# Substitutions in a nanobody against a Nitrososphaerota UBA/THIF-type protein

The target was a UBA/THIF-type NAD/FAD binding protein (MOCS3, UBA4, moeB) from Nitrososphaerota, possibly just one domain of it.

Target sequence: MCGRNRGKRTFSVTPTYHVALNVDDITSIAKDRGFIVENLGDLGISMRTNDISVSFMKSGSAVLVGPKDEQEATSLYKDLLGVKSIITEHKNI

Starting nanobody, numbered sequentially along the chain: QVQLVESGGGLVQAGGSLRLSCAASGFTDPPVIMAWYRQAPGKEREWVAAIFPYNGEIKYADSVKGRFTISRDNAKNTVYLQMNSLKPEDTAVYYCYVLAFDSYWGQGTQVTVSA

Computed backbone of the complex, before any changes:
């Protein structure tokens, strides 16, 4: 029996732009990607699969557990956040 | 086996203080989020305070800011909630929450604040 691999990597992503979370959009995207979603109230929103865990804070910062490197973590962050949330904030500035 | 053991709840008069502890054990990875939530009868569970050990960030709900202090023991995956100037509306079951890879909830500890 192979040993359990428990050394998953953790990444913190802080957006360089002002981000307003669209919780309903994030939830829909996450469920479509097979995440189980947990609403953390005013703290934010958490979601996970067997291999990946992602937690968004209300500020738009997130912690991701399981991506293999920072590039994968950043890409997943953007995919889950939704282009609408980022583009809307950036467009209005 | 992951275990969260909460302690420190009880009955206290308004204006009093309590310190909650949550000892987290059985984790092979460091916690990513350590938090306290609470749930009053007939209300939704709400977050109270959180530490993000990975980046050192600490957050409080507006209703407790200035009265409650979250802290952790760096060596022992133990998180504390110091509750000062307690009010009857702080009456609730307080839950420890820890995210490592999976999320885990403690069993809860009752805090009752009498007028």
């Amino acid at each position: 029996m192979c040993g359990r691999n428990r050394g998953k990597r953790t990444f913190s992503v802080t957006p360089t732009y002002h981000v307003a979370l669209n919780v309903d959009d994030i939830t829909s995207i996450a469920k479509d990607r097979g995440f189980i979603v947990e609403n953390l109230g005013d703290l934010g929103i958490s979601m996970r699969t067997n291999d990946i865990s992602v937690s968004f804070m209300k500020s738009g910062s997130a912690v991701l557990v399981g991506p293999k490197d920072e590039q994968e973590a950043t890409s997943l962050y953007k995919d889950l956040l939704g282009v609408k949330s980022i583009i809307t904030e950036h467009k209005n500035i | 086996q992951v275990q969260l053991v909460e302690s420190g709840g009880g009955l206290v008069q308004a204006g009093g203080s309590l310190r909650l502890s949550c000892a987290a054990s059985g984790f092979t990875d460091p916690p990513v989020i350590m938090a306290w939530y609470r749930q009053a009868p007939g209300k939704e569970r709400e977050w109270v305070a959180a530490i993000f050990p990975y980046n050192g960030e600490i957050k409080y709900a507006d209703s407790v800011k200035g009265r409650f202090t979250i802290s952790r023991d760096n060596a022992k995956n133990t998180v504390y909630l110091q509750m000062n100037s307690l009010k009857p509306e702080d009456t609730a079951v307080y839950y420890c929450y820890v995210l490592a890879f999976d999320s885990y909830w403690g069993q809860g500890t009752q805090v009752t604040v009498s007028a």

All structures and binding effects here were predicted from computer-built interfaces, not measured.

## F52A

The binder's Phe52, in CDR2, rested against the target's Met57. Predicted affinity fell with alanine, so the starting design remained the current lead. The variant could not be placed reliably on the target, but a methyl group was probably too short to cover the methionine.

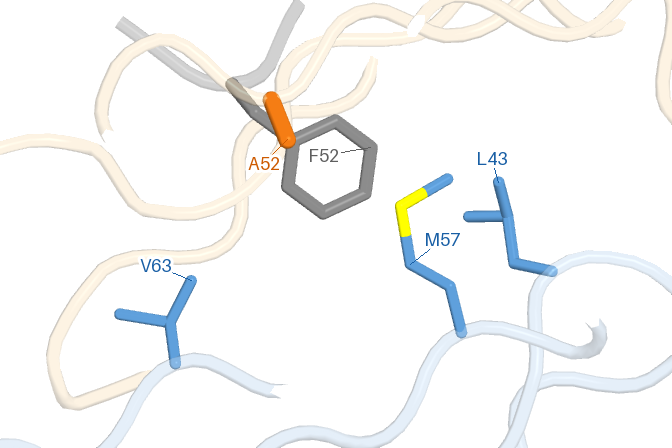
F52A near the target's Leu43, Met57 and Val63, with the old side chain gray, the new one orange and target residues blue. The close-ups each come from a single predicted structure, whose polar contacts are dashed; the text follows the consensus of the predictions, so the two can differ.

## D29F/L99R

Asp29 in CDR1 only grazed the target's Arg6 and Lys8, as Leu99 in CDR3 did its Ser46, Ser53 and Ser55. Together, the substitutions were predicted to stabilize the complex greatly, and this variant became the current lead.

Phe29 lay against the target's Lys8 and Val65, while Arg99 hydrogen-bonded to Ser46, Ser53 and the Met47 backbone. The binder's Phe101 and Asp102 also gained packing with the target's Arg48. Arginine's reach and hydrogen-bond donors plausibly suited the serine-rich strands, though this variant could not apportion the credit.

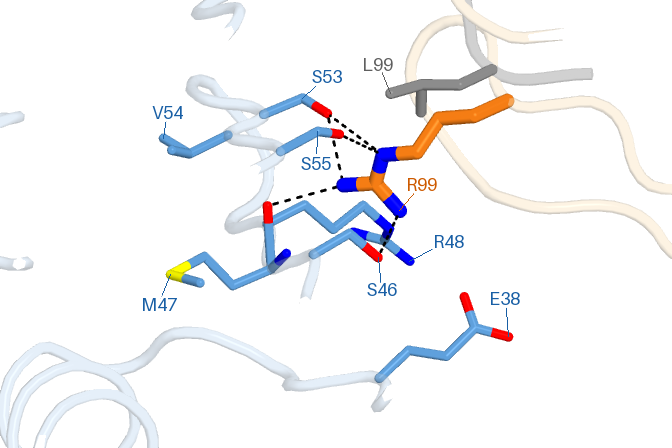
L99R among the target's Ser46, Met47, Ser53 and Ser55.

## F101I

Phe101 in CDR3 nestled among the target's Lys8, Arg48, Asn50, Asp51, Ile52, Ser53 and Val65, with a backbone hydrogen bond to Ser53. Isoleucine lowered predicted affinity and was not kept. It held on to Val65 alone, suggesting that hydrophobicity was not enough without the ring's broad, flat surface.

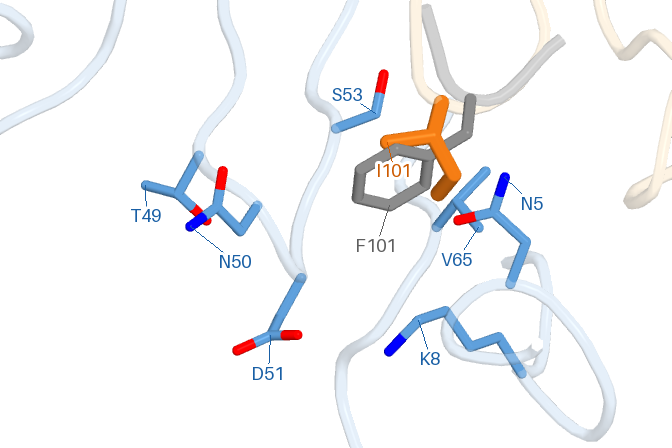
F101I with the target's Lys8, Asn50, Asp51, Ser53 and Val65.

## R99S

The binder's Arg99 donated hydrogen bonds to the target's Ser46, Ser53 and Met47 backbone. Swapping it for serine caused a steep fall in predicted affinity, and the arginine stayed.

Ser99 merely brushed the target's Ser46 and Ser55, and the binder's Phe101 lost touch with Arg48. Since Phe29 was still present, this isolated Arg99 as a major contributor. Serine can form hydrogen bonds too, but apparently could not reach these partners.

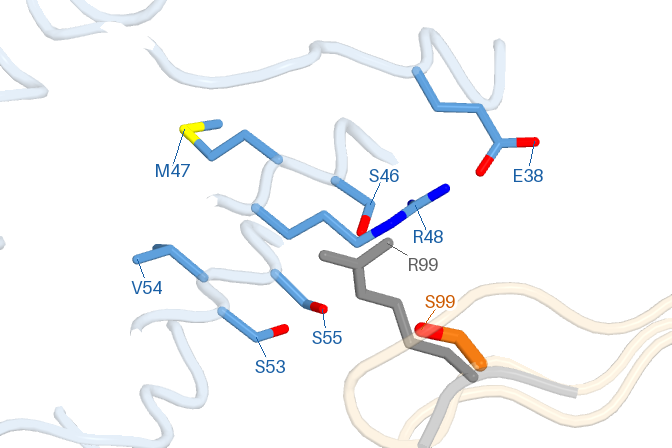
R99S facing the target's Ser46, Met47, Arg48 and Ser53.

## F101W

Here a larger aromatic replaced Phe101, which sat between the target's Lys8, Val65 and the stretch from Arg48 to Ser53. The substitution was predicted to destabilize the complex and was dropped. Tryptophan preserved most contacts, including the backbone hydrogen bond to Ser53, but lost Arg48 and Asn50. Its wider ring probably fitted that edge of the site less well.

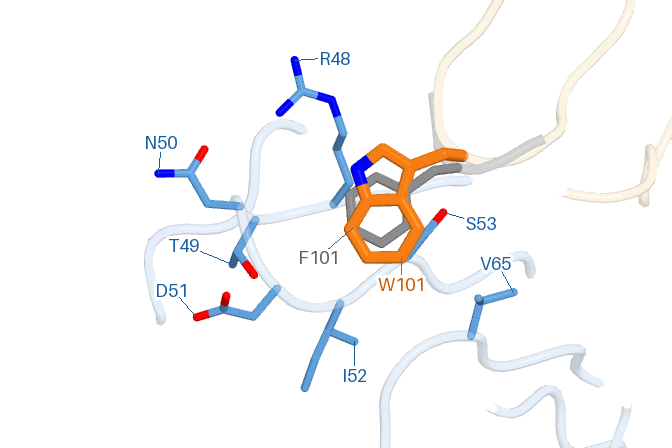
F101W beside the target's Arg48, Asn50, Ile52, Ser53 and Val65.

## I33V/R99P

Ile33 in CDR1 made only glancing contact with the target's Leu43, Ser55 and Met57, whereas Arg99 bonded to Ser46, Met47 and Ser53. Predicted affinity fell sharply, leaving the current lead in place. No dependable binding mode emerged. Proline cannot supply arginine's hydrogen bonds and may have distorted CDR3; valine's own effect could not be separated out.

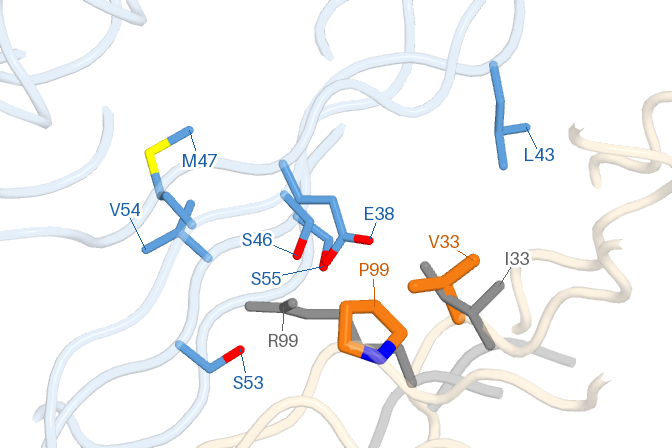
R99P and I33V with the target's Leu43, Ser46, Ser53 and Ser55.

## F29I/Y97I/R99E/S103N

Phe29 touched the target's Lys8 and Val65. In CDR3, Tyr97 leaned on the target's Leu40, Arg99 engaged the serines, and Ser103 hydrogen-bonded to Glu38. The combination was predicted to destabilize the complex severely and was discarded.

Its placement was too uncertain for contacts to be read. Glutamate at 99 removed the donors and may have been repelled by the target's nearby Glu38, but any of the substitutions could have contributed.

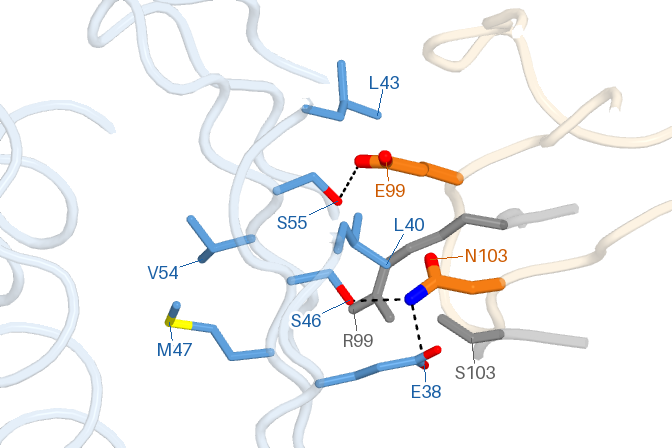
R99E and S103N near the target's Glu38, Leu40, Ser46 and Ser55.

## Y54L

In the current lead, Tyr54 of CDR2 lay against the target's Val63. Predicted affinity rose with leucine, which was carried forward.

Leu54 kept the Val63 contact, and the binder's Phe52 gained one with the target's Leu43. A smaller aliphatic side chain may have let CDR2 settle more snugly against these hydrophobic strand residues, although the contacts changed too little to explain the gain firmly.

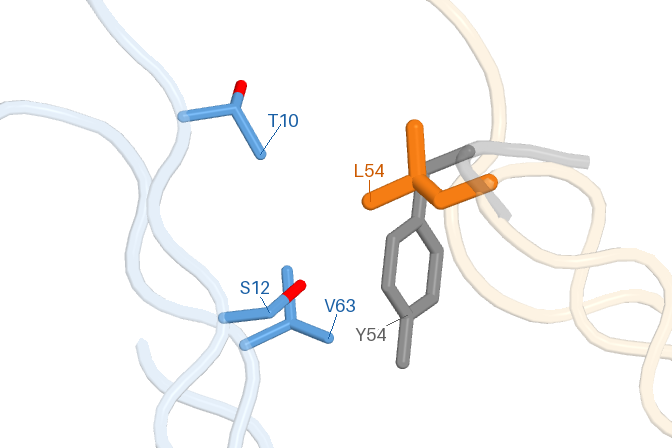
Y54L alongside the target's Thr10, Ser12 and Val63.

## P30D

Pro30 in CDR1 had no consistent partner on the target. Aspartate left predicted affinity essentially unchanged, so the current lead kept its proline.

Asp30 met the target's Arg4 and made a backbone hydrogen bond to Asn5, and the binder's Leu54 reached the target's Ile93. However, Phe29 lost its contact with the target's Lys8, so gains and losses may have cancelled.

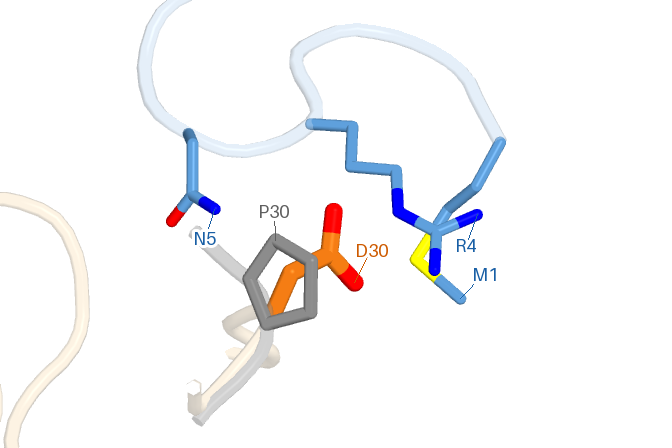
P30D next to the target's Met1, Arg4 and Asn5.

## P30D/M34E/F52I/P53L

The binder's Pro30, Met34 and Pro53 had no lasting target contacts, while its Phe52 covered the target's Leu43 and Met57. This set was predicted to stabilize the complex, and the variant took over as the current lead.

Asp30 now formed a salt bridge with the target's Arg4 and hydrogen bonds with Asn5. The binder's Thr28 paired backbone to backbone with that asparagine, Phe29 gained the target's Arg6, and Leu54 gained its Thr10. The binder's Ile52 still reached Met57, while Glu34 and Leu53 found no regular partners.

A firmer hold on the target's basic N-terminal loop was a plausible reason. Because P30D alone had been neutral, the other substitutions may have helped by repositioning the binder's loops, or contributed independently.

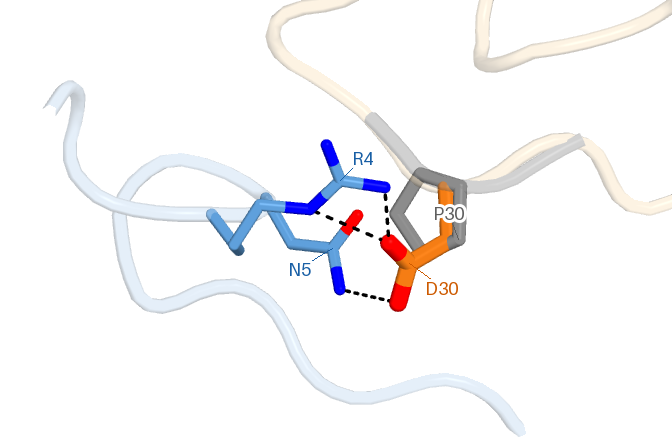
P30D with the target's Arg4 and Asn5.

## F29Y/A50E/F101Y/S103E

Phe29 contacted the target's Asn5, Arg6, Lys8 and Val65, and Phe101 occupied the site around Ser53. Ala50 in CDR2 touched the target's Leu43, and Ser103 bonded to its Glu38. A large drop in predicted affinity followed, and nothing was retained.

The modelling gave no trustworthy arrangement. Glutamates facing a leucine and another glutamate were likely liabilities, and the tyrosine hydroxyls may have crowded their sites, but these effects could not be disentangled.

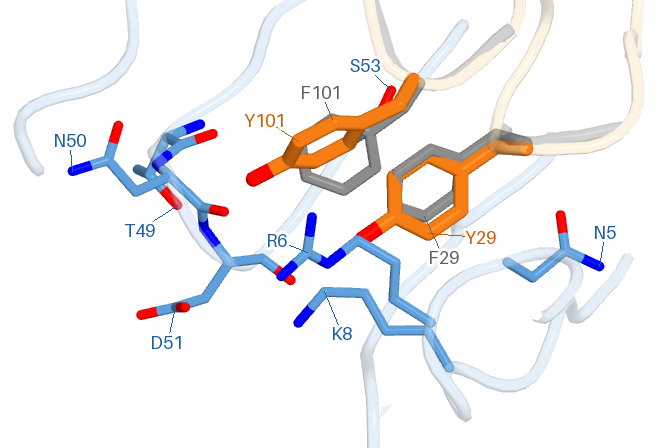
F101Y and F29Y, overlaid on the earlier design's pose, near the target's Asn5, Lys8, Asn50 and Ser53.

## F101H

Histidine replaced the Phe101 ring that spanned the target's Lys8, Arg48, Ile52, Ser53 and Val65. This single substitution was predicted to destabilize the complex strongly, so phenylalanine remained.

His101 stayed by the target's Arg48 and Asn50 and hydrogen-bonded to the Thr49 and Asn50 backbone, but left Ile52 and Val65. The binder's Arg99 gained a salt bridge with Glu38, while CDR1 lost its Arg4 salt bridge and backbone pairing with Asn5. The polar ring seemed to favor the loop over the hydrophobic surface, shifting the wider interface.

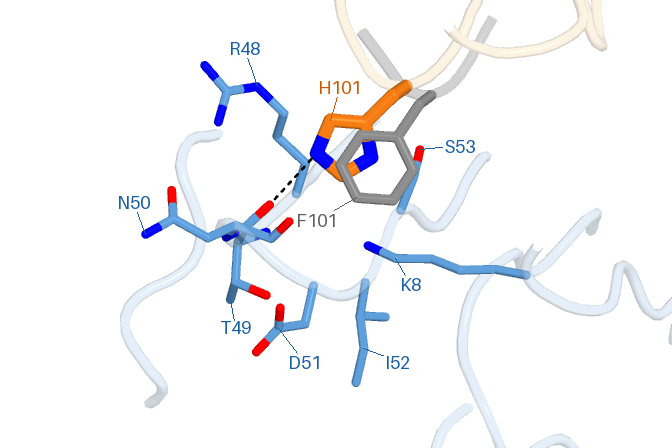
F101H among the target's Lys8, Arg48, Thr49, Asn50 and Ile52.

## R99G/F101D

Arg99 by now bonded to the target's Ser55 as well as Ser46, Ser53 and the Met47 backbone, and Phe101 lay against its Ile52 and Val65. Predicted affinity plunged, and the variant was set aside. No convincing complex was obtained. Glycine removed the hydrogen-bonding side chain and aspartate put charge on a partly hydrophobic site, so both probably hurt.

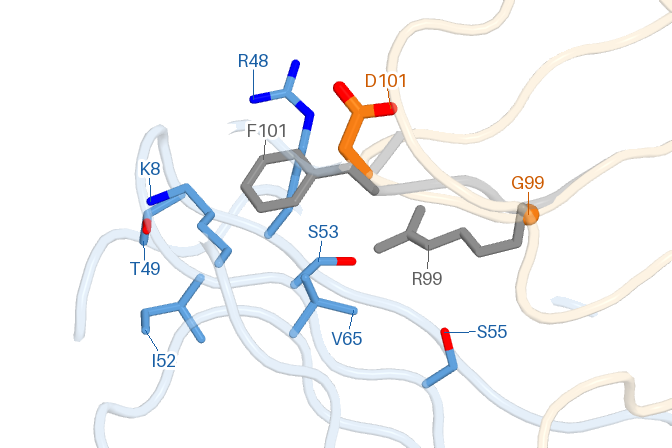
F101D and R99G, superimposed on the earlier design's pose, with the target's Arg48, Ser53, Ser55 and Val65.

## F29I/Y97G

Phe29 bridged the target's N-terminal loop and Val65, while Tyr97 rested on its Leu40. The pair was predicted to be heavily destabilizing and was not adopted. The binder's position was left unresolved. With Arg99 and Phe101 both intact, the result suggested that at least one of the replaced rings mattered, for contact or for the binder's own shape.

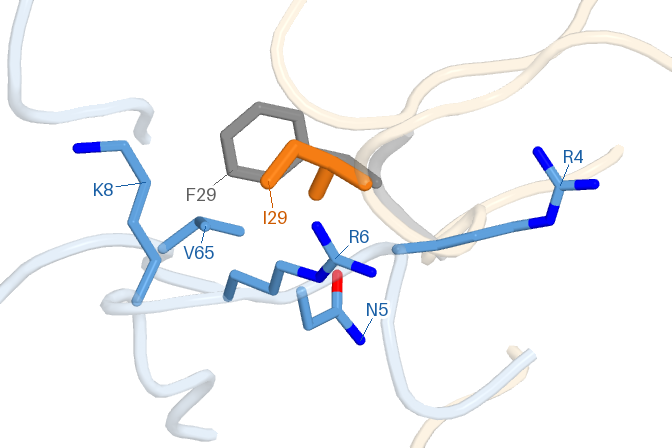
F29I near the target's Asn5, Arg6, Lys8 and Val65.

## F29L/R99S

Phe29 lay along the target's Asn5, Arg6, Lys8 and Val65, and Arg99 tied together its serines and Met47 backbone. Predicted affinity fell a long way, and the current lead stood.

Leu29 retained Arg6 and Lys8 but lost Asn5 and Val65, and Ser99 only skimmed Ser55. The binder's Asp30 lost its Arg4 salt bridge, while Phe101 and Ser103 gained hydrogen bonds to the target's Arg48. R99S had been very costly alone, so leucine's share remained unclear.

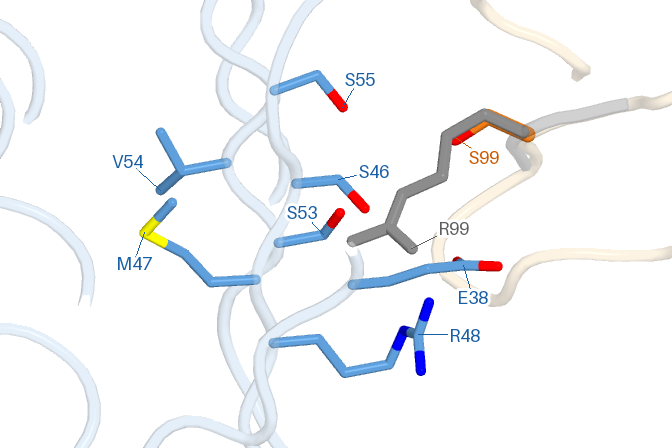
R99S with the target's Ser46, Arg48, Ser53 and Ser55.

## F29D/I33W/F101D/D102Q

Phe29 and Phe101 both touched the target's Lys8 and Val65, Ile33 contacted its Met57, and Asp102 in CDR3 formed a salt bridge with its Arg48. These substitutions were predicted to destabilize the complex markedly, and none was carried forward.

Asp29 formed a salt bridge with the target's Arg6, and Trp33 spread over Leu40, Leu43 and Met57 while hydrogen-bonding to Ser55. Yet Asp101 and Gln102 scarcely reached Arg48, and CDR1 lost hydrogen bonds to Asn5. The new contacts apparently could not replace those of the phenylalanines and Asp102.

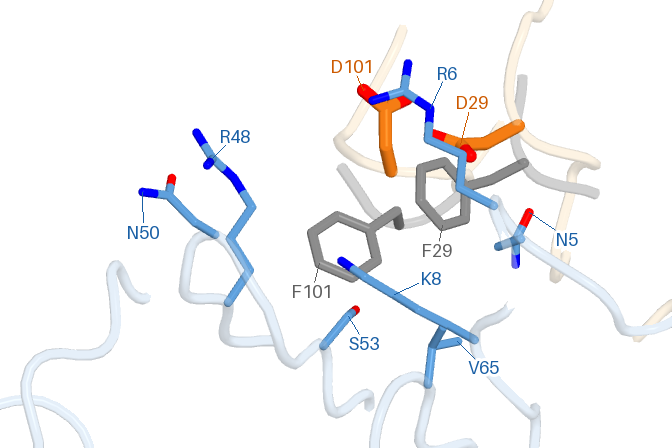
F101D and F29D with the target's Arg6, Lys8, Arg48 and Val65.

## P31K/L54M

Pro31 in CDR1 made no persistent contact, and Leu54 sat against the target's Thr10 and Ser12. Predicted affinity stayed about level, so the current lead was retained. Lys31 found no stable partner and Met54 touched the same residues as leucine, consistent with tolerance at both positions.

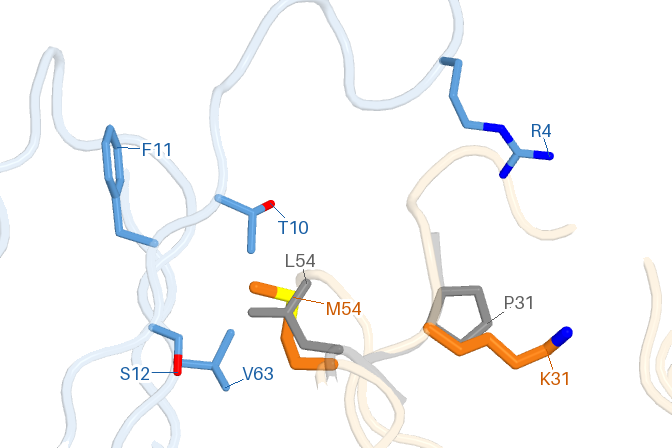
L54M and P31K near the target's Arg4, Thr10, Ser12 and Val63.

## What the predictions favor against this target

The best design carried D29F/P30D/M34E/F52I/P53L/Y54L/L99R. Its interface was modelled with confidence, and its predicted affinity was far above that of the starting nanobody.

Final sequence: QVQLVESGGGLVQAGGSLRLSCAASGFTFDPVIEAWYRQAPGKEREWVAAIILLNGEIKYADSVKGRFTISRDNAKNTVYLQMNSLKPEDTAVYYCYVRAFDSYWGQGTQVTVSA

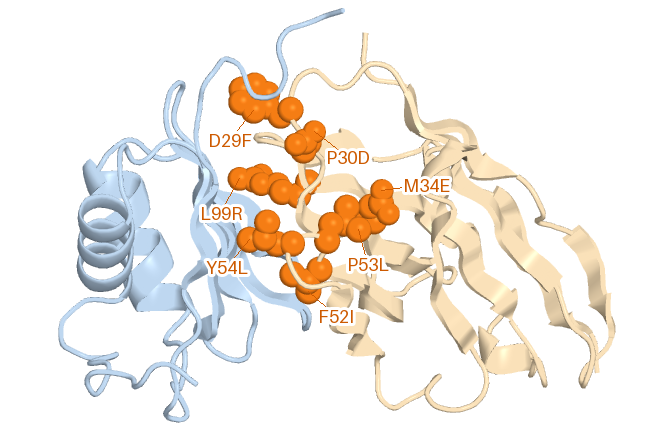
The whole final complex, with the target pale blue, the binder pale orange and side chains that differ from the start as orange spheres.

The clearest preferences lay in CDR3. The predictions favored arginine at binder position 99, reaching the target's Ser46, Ser53, Ser55 and Met47 backbone. At 101 they favored phenylalanine, fitted between the target's Lys8, Arg48, Ile52 and Val65; isoleucine, tryptophan and histidine each did worse.

In CDR1, they favored Phe29 against the target's Lys8 and Val65, and Asp30 facing its Arg4 and Asn5, though both brought gains only alongside other substitutions. In CDR2, they favored a hydrophobe larger than alanine at 52, over the target's Met57, and an aliphatic side chain such as leucine at 54.

Supporting contacts, never tested singly, came from the binder's Tyr37 and Tyr97 on the target's Leu40, Trp47 and Ala50 on Leu43, Asp102 on Arg48, and Ser103 and Trp105 on Glu38. The predictions argued against shortening Arg99 or making position 101 polar and, less directly, against removing the rings at 29 and 97 together or placing acids opposite the target's Leu43 and Glu38.